# Minibinder variants against an aspartyl/asparaginyl/proline hydroxylase domain

The surface this binder covers, on an aspartyl/asparaginyl/proline hydroxylase domain-containing protein, has three main parts: a hydrophobic patch formed by a helix and a nearby loop, a set of strands, and a helical stretch rich in basic and aromatic side chains.

Target sequence: MSFYKIEPFWDDEYKHLEYINEPFNDSESVKKWLAMGFQNKICGDMCDMRSRQPSWNNKIIEYFESKGWADVGTSYYRMSPGTVMPLHSDLYRAYVKKFGLEDKKHTIRRALVLLEDWQPGHYLDCMGQAFVHWKAGDIVEWAYDTPHTAANIGMTNRYTLQVTGHLE

Starting binder, 67 residues: SRFNFFFLRVPMPDADRRETKEFIDYLERALREAIAAGDRPRARLVRQELDGAKRDYASGELTFANQ

This is the structural model for those sequences.
Amino acid sequence: MSFYKIEPFWDDEYKHLEYINEPFNDSESVKKWLAMGFQNKICGDMCDMRSRQPSWNNKIIEYFESKGWADVGTSYYRMSPGTVMPLHSDLYRAYVKKFGLEDKKHTIRRALVLLEDWQPGHYLDCMGQAFVHWKAGDIVEWAYDTPHTAANIGMTNRYTLQVTGHLE
Amino acid sequence: SRFNFFFLRVPMPDADRRETKEFIDYLERALREAIAAGDRPRARLVRQELDGAKRDYASGELTFANQ
């Protein structure tokens, strides 16, 4: 897990994308959370980028490619007030299948680009380290098997950019 | 290679289709139980998950979202 920053060269276009609530691709985790009694909205909304993407999206991809990441993808994420993402590690089902990484999952990297300054009630925990008070351009990066959780107990939407790639 | 969420849709494998169908069946039972118990917050949450699972099943595609 690493934490670093870039200059926030982007505008607010990320707020105006077409967000939809995508099903979480780990049905066993969802069953477990429901059995435990979670009553909040689980998981946030993802941007359907089939219609459009931010004009600067390729600059984000280029940055991560310059770090040595391959097959870099972006996914815009919105957590409305009261949304929780319970503790989990990601499965990468579609990513692994698309790029043939079944025997190379350890090469997968994920980063959360914090698109705007922290607002009260926005939360991220990665490997047991809490992240609050972040600034636009702050980045939290983790390996494929890293446990993490997020929440929005604030009064404003929480916008982040999820980036996925792999080392060769 | 560069991609966005749009380019990470692949045909759903047979095993994933079966798993999604089983999950839908589970959620439909969980919804009926929540309604019978008068547990409105739980019914709302289960309904949300069920709607998403049904969209995936109908699309026949495996998505990148929340991997």

The binder's two helices lie against the patch around target V30, L34 and I42. Its N-terminal loop runs past target G73, M49 and R50 toward K97 and K98, and its C-terminal tail reaches target Y92 and Y95. All structures and outcomes here are predicted computationally, not measured by experiment. Each trial is compared with the parent, the best design up to that point.

## Trial 1: F64L

F64L leaves the modelled interface about as good as it was. In the binder's tail, phenylalanine lies against target Y95 and T164. Leucine keeps Y95 and trades T164 for A94, so the ring seems dispensable. The starting design remains the parent.

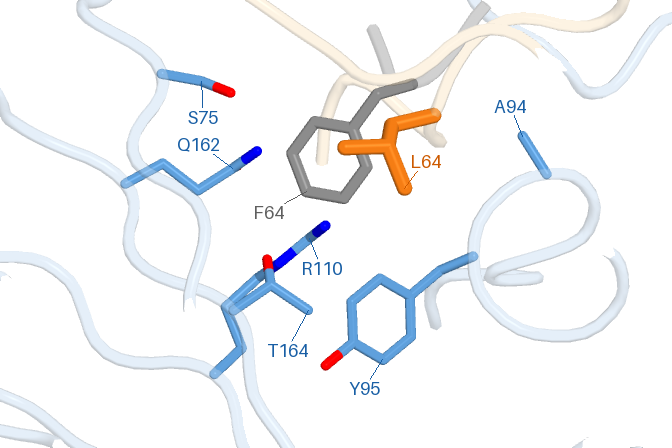
F64L beside target A94, Y95 and T164, with the old side chain gray, the new one orange and target residues blue. These views use one predicted model apiece and draw its polar contacts as dashes; the text counts only contacts that most of the models share.

## Trial 2: P41S and F64Y

The calculation is indifferent to P41S with F64Y, and neither is kept. In the second helix, serine hydrogen-bonds to target Q39, where proline only rested. The tyrosine stays on target Y95 and hydrogen-bonds to R110 and T164. These bonds may only repay the cost of taking polar groups out of water.

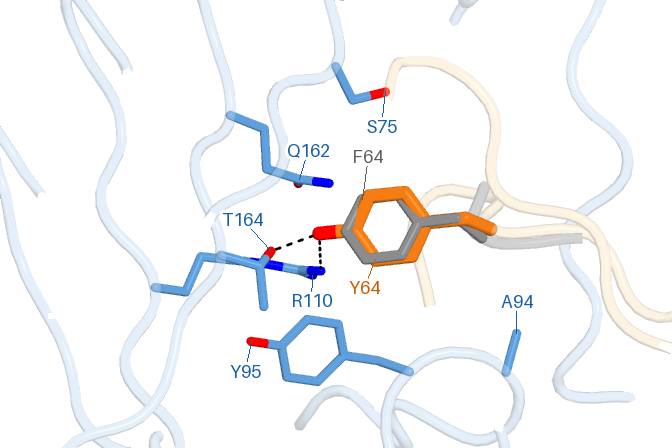
F64Y with target Y95, R110 and T164.

## Trial 3: F64Y

Alone, F64Y is predicted to bind about as well as the parent, which stays. The tyrosine now sits against target A94 and Y95 without the hydrogen bonds of the previous trial, suggesting that its hydroxyl has no fixed partner.

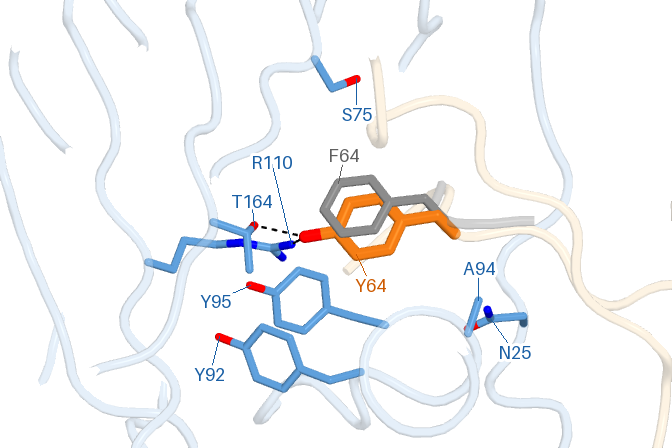
F64Y with target A94, Y95 and R110.

## Trial 4: F3V

F3V makes no appreciable difference to the prediction and is not retained. Near the binder's N-terminus, phenylalanine touches target G73, while valine nestles among D71, V72, G73 and F99. Either hydrophobic side chain appears adequate.

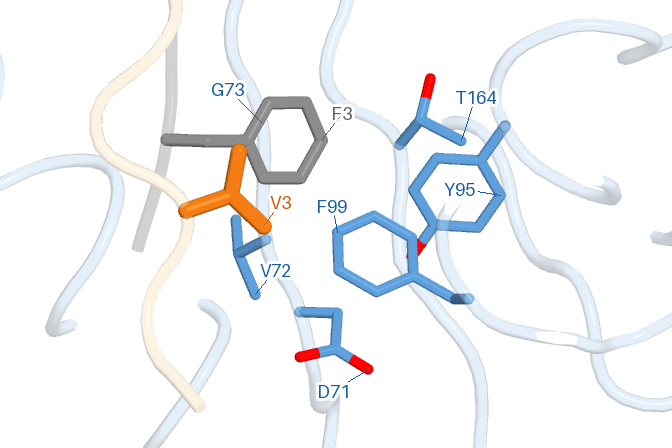
F3V among target D71, V72, G73 and F99.

## Trial 5: Q48E

With Q48E the modelled interface holds level, and the parent is unchanged. Glutamine and glutamate both just graze target N21 and K41 from the second helix. The new charge forms no salt bridge with that lysine, which may be why it adds nothing.

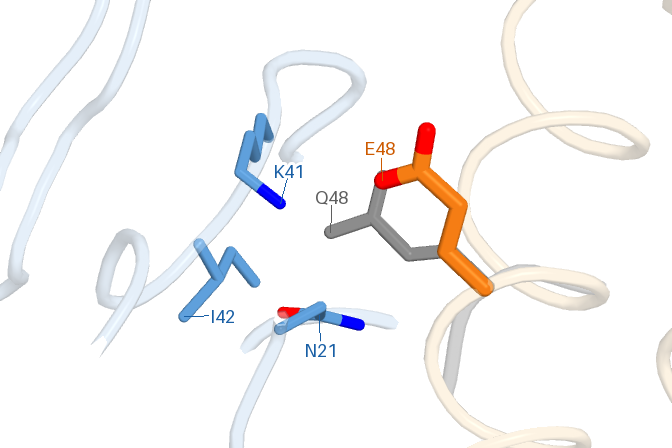
Q48E near target N21, K41 and I42.

## Trial 6: N66F

N66F is neither favored nor disfavored by the calculation, and is set aside. The tail asparagine only skims target E22, F24 and N25, whereas phenylalanine settles against E22, M46 and Y77. The contacts do not explain why this fuller packing brings no benefit.

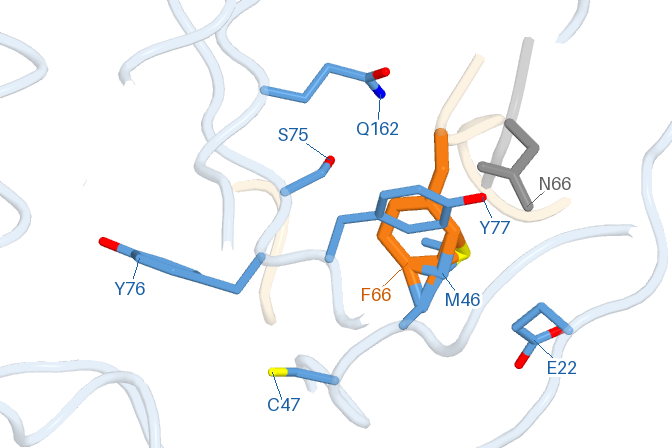
N66F with target E22, M46 and Y77.

## Trial 7: F6L and V10E

Predicted binding is essentially unchanged by F6L with V10E, so neither is adopted. In the N-terminal loop, leucine finds target M49, where phenylalanine had no stable partner. Glutamate keeps valine's contact with target K98 and adds a salt bridge to it. Binder E49 meanwhile leaves target V30, so gains and losses may cancel.

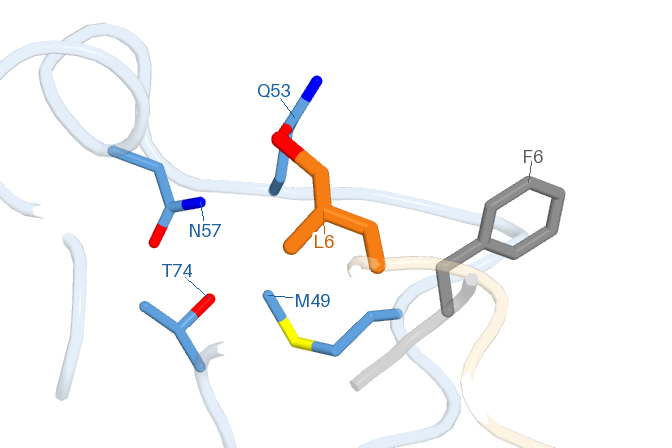
F6L near target M49 and Q53, with the old binder laid onto the new pose.

## Trial 8: N4T and Y26I

N4T with Y26I is predicted to bind worse, and the pair is dropped. In the parent, loop residue N4 touches target M49, and Y26 in the first helix leans on target K31. The variant cannot be placed reliably on the target, so there are no new contacts to interpret and neither replacement can be singled out.

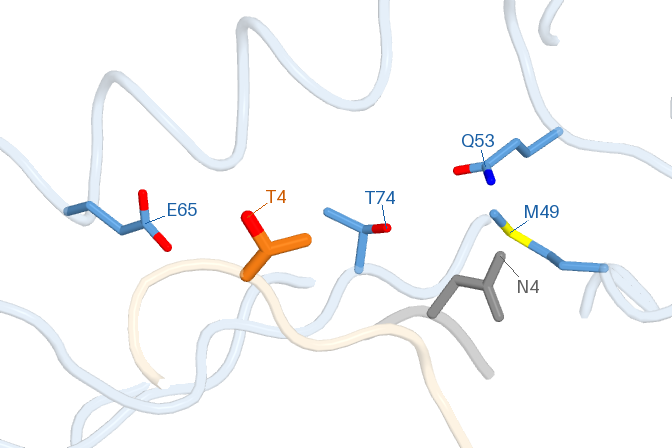
N4T near target M49 and T74, with the variant laid onto the earlier design's pose.

## Trial 9: Q67D

Q67D comes out even with the parent in the calculation and is not kept. The terminal glutamine rests on target Y92. Aspartate retains that contact, reaches target N25 and hydrogen-bonds along the target backbone from L91 to A94. Ordering a mobile chain end may cost as much as these bonds return.

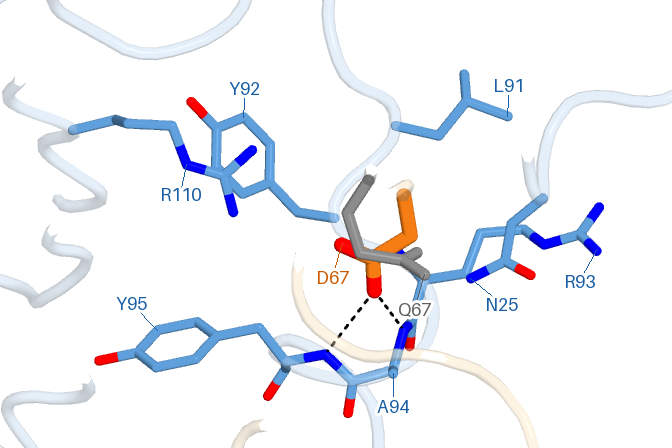
Q67D beside target N25 and L91 through A94.

## Trial 10: E49F and Q67N

With E49F and Q67N the modelled interface improves, and both enter the parent. In the second helix, glutamate touched only target V30, while phenylalanine spans V30, I42 and C43. A ring plausibly suits this nonpolar patch better than a carboxylate does.

At the terminus, asparagine exchanges target Y92 for F24 and D90 and hydrogen-bonds with N25, L91 and R93. Binder Q48 also gains a hydrogen bond to the backbone of target I42. This trial cannot divide the credit between the replacements.

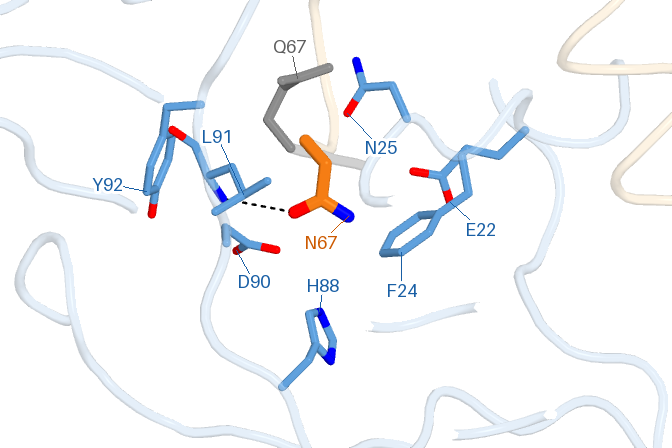
Q67N with target F24, N25, D90 and L91.

## Trial 11: Q48Y

Q48Y is strongly disfavored by the calculation and is discarded. In the current parent, the glutamine hydrogen-bonds to target N21 and the backbone of I42. With tyrosine, no dependable binding arrangement emerges. Since glutamate, which matches glutamine in size, was tolerated in the starting design, the likely trouble is a bulky ring next to binder F49, perhaps along with the loss of those bonds.

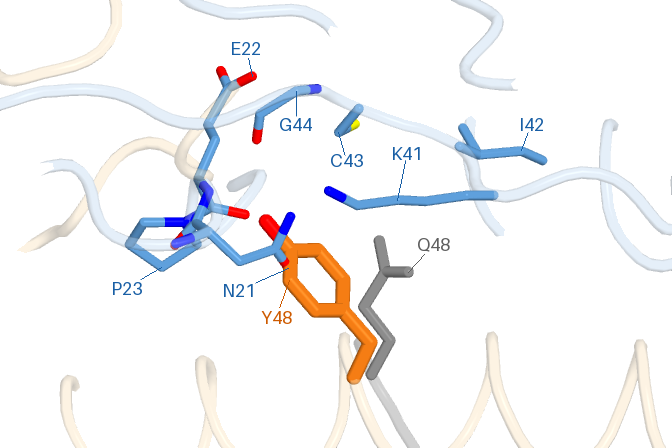
Q48Y near target N21 and I42, with the variant laid onto the earlier design's pose.

## Trial 12: F5N

F5N has little effect on predicted binding, and the parent stands. The phenylalanine has no persistent partner in this parent, while asparagine hydrogen-bonds to target Q53, N57 and T74. Hydrogen bonds from binder R55 and N67 to target N21 and N25 disappear, possibly offsetting the gain.

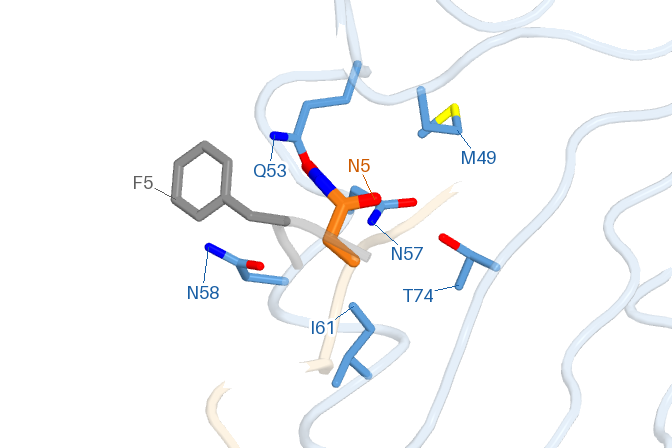
F5N with target Q53, N57 and T74.

## Trial 13: L8F

The calculation shows no real preference for L8F, so leucine stays. Leucine merely brushes target M49, while phenylalanine reaches A94, Y95 and K98. Binder L62 loses its own contact with target A94, so the ring may be redistributing packing more than adding to it.

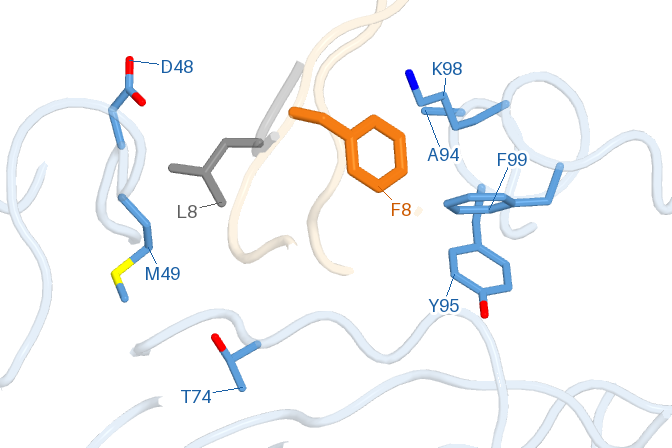
L8F with target M49, A94, Y95 and K98.

## Trial 14: P13D

P13D is predicted to bind better and is carried forward. Just before the first helix, proline lay against target K97, and aspartate turns that contact into a salt bridge. Binder L8 and V10 also settle onto target A94 and K97, respectively, although binder N67 loses some hydrogen bonding. Charge complementarity with this basic stretch is the likely reason for the gain.

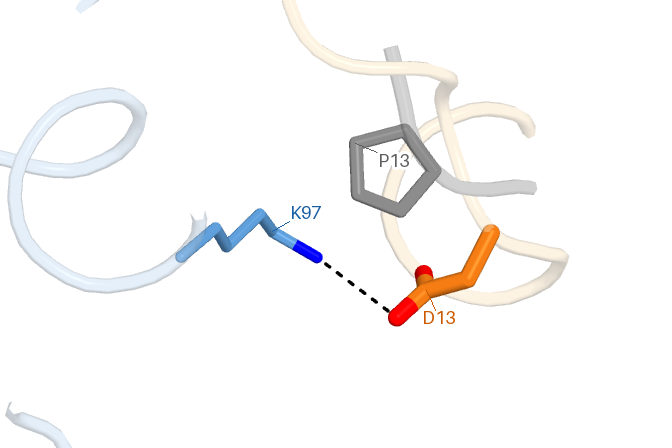
P13D beside target K97.

## Trial 15: F7D

With F7D the modelled interface improves greatly, and this variant becomes the parent. Both side chains lie against target R50. No salt bridge is seen, but a negative charge probably suits the arginine, especially with binder R9 close by. The neighboring loop also engages more fully: binder S1 pairs its backbone with target D71, F5 meets target M46, and F6 meets target R50. The tail gives up some contacts at the same time.

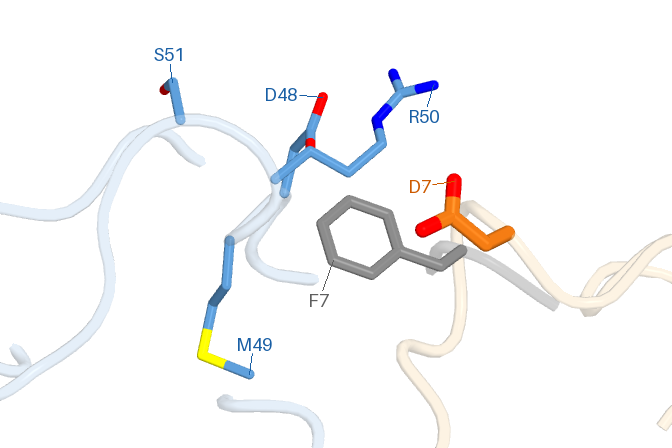
F7D with target D48, M49 and R50.

## Trial 16: F6L and N67E

F6L with N67E is predicted to bind much like the parent, and neither is retained. Phenylalanine now lies among target I20, C47, D48 and R50, and leucine covers much the same ground. The terminal residue moves from target L91, Y92 and Y95 to Y77, L112 and Q162, with a salt bridge to R158. The tail seems to have several comparable resting places.

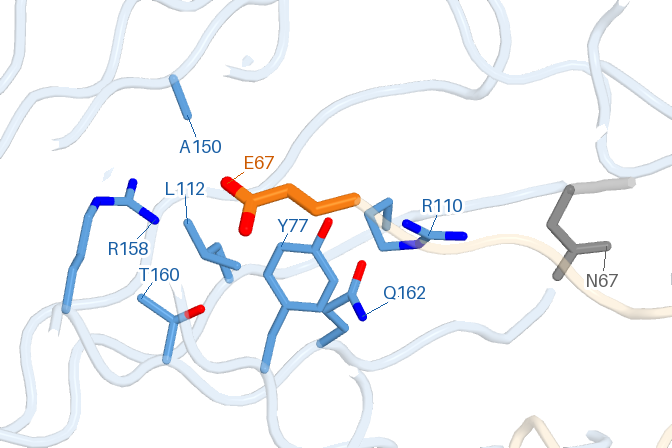
N67E near target Y77, R158 and Q162, with the old binder laid onto the new pose.

## Trial 17: F6D and P41H

With F6D and P41H the modelled interface deteriorates, and the parent is kept. Aspartate touches target M49 and R50 but abandons I20, C47 and D48, and binder S1 and F3 lose their backbone pairing with target V72. Histidine hardly reaches target Q39, on which proline rested. Losing a hydrophobic side chain at binder position 6 is a plausible cause, given that leucine was tolerated, but the histidine may contribute too.

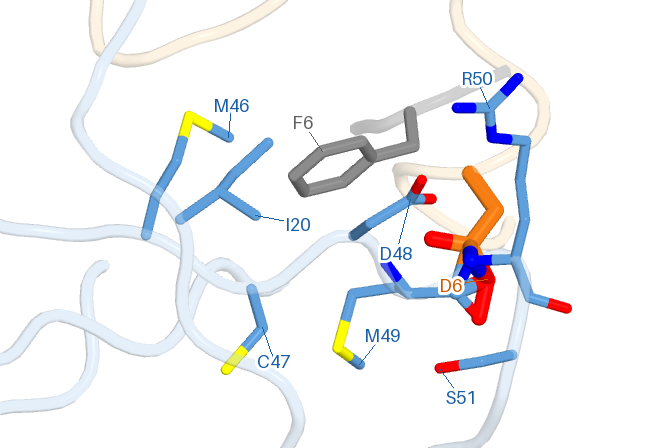
F6D with target I20, D48, M49 and R50.

## Trial 18: F49V

F49V is predicted to bind far worse, so phenylalanine stays. In this parent the ring bridges target V30, W33 and I42, whereas valine reaches only V30. Binder A53 also loses its hydrogen bond to target N25. Hydrophobicity alone appears insufficient: like the original glutamate, valine fails to span the patch.

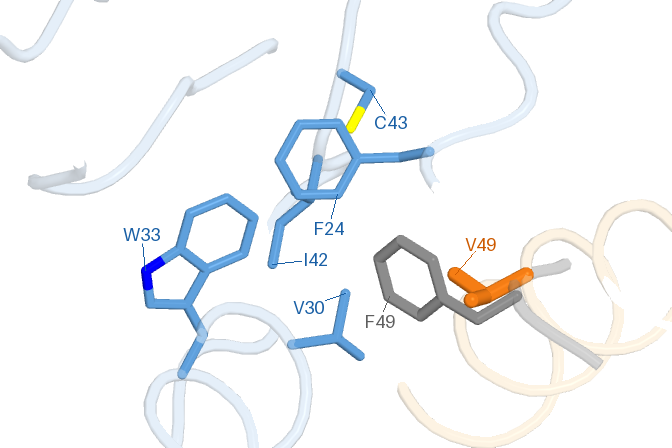
F49V with target V30, W33 and I42.

## Trial 19: D7M

The calculation heavily disfavors D7M, and aspartate is retained. Methionine lies against target D48 instead of R50, binder S1 loses its backbone pairing with target V72, and binder L8 leaves target A94. New packing in the tail does not compensate. Both methionine and phenylalanine fall far short of aspartate, which suggests that this position benefits from a small acidic side chain.

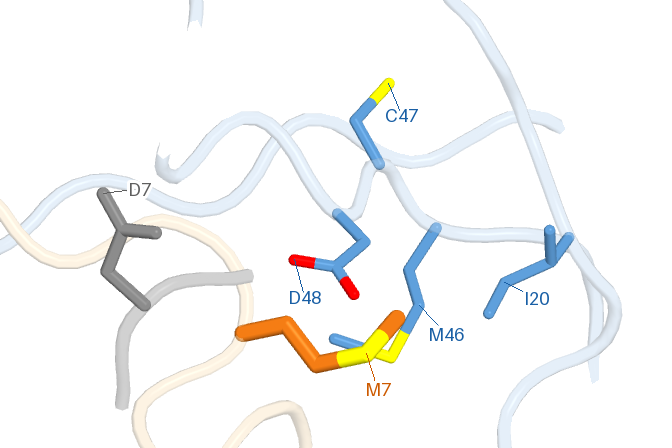
D7M near target C47 and D48, with the old binder laid onto the new pose.

## The final design: F7D, P13D, E49F and Q67N

The best design of the series is that of trial 15. It is predicted to bind far better than the start, with a confidently modelled interface.

Final sequence: SRFNFFDLRVPMDDADRRETKEFIDYLERALREAIAAGDRPRARLVRQFLDGAKRDYASGELTFANN

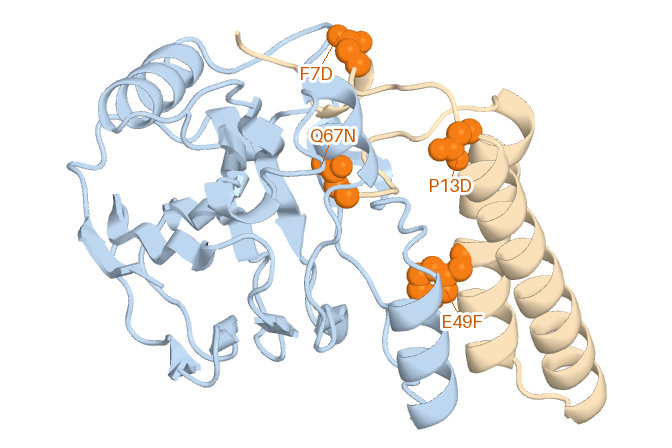
The whole final complex, with the target pale blue, the binder pale orange and the side chains that differ from the start as orange spheres.

## What this target wants from a binder

The predictions favor a large aromatic side chain at binder position 49, spanning target V30, W33 and I42, with binder L45 and V46 covering target I42 and L34 alongside it. They also favor aspartate at binder position 7, next to target R50, and at position 13, paired with target K97. Binder D16 and E19 continue that acidic face toward target R93, though neither was varied.

Around these aspartates, the best model has a largely hydrophobic N-terminal loop. Binder F3, F5 and F6 lie on the target's strands, L8 and V10 cover target A94 and K98, and the start of the chain pairs its backbone with target D71 and V72.

The calculation disfavors shrinking binder position 49 to valine, putting a hydrophobic residue at position 7, or replacing the glutamine at position 48 with a bulky tyrosine. Aspartate at position 6 with histidine at 41 is also disfavored, as is N4T with Y26I, though each is known only as a pair. The tail is permissive: replacements confined to positions 64, 66 or 67 change its contacts without improving predicted binding.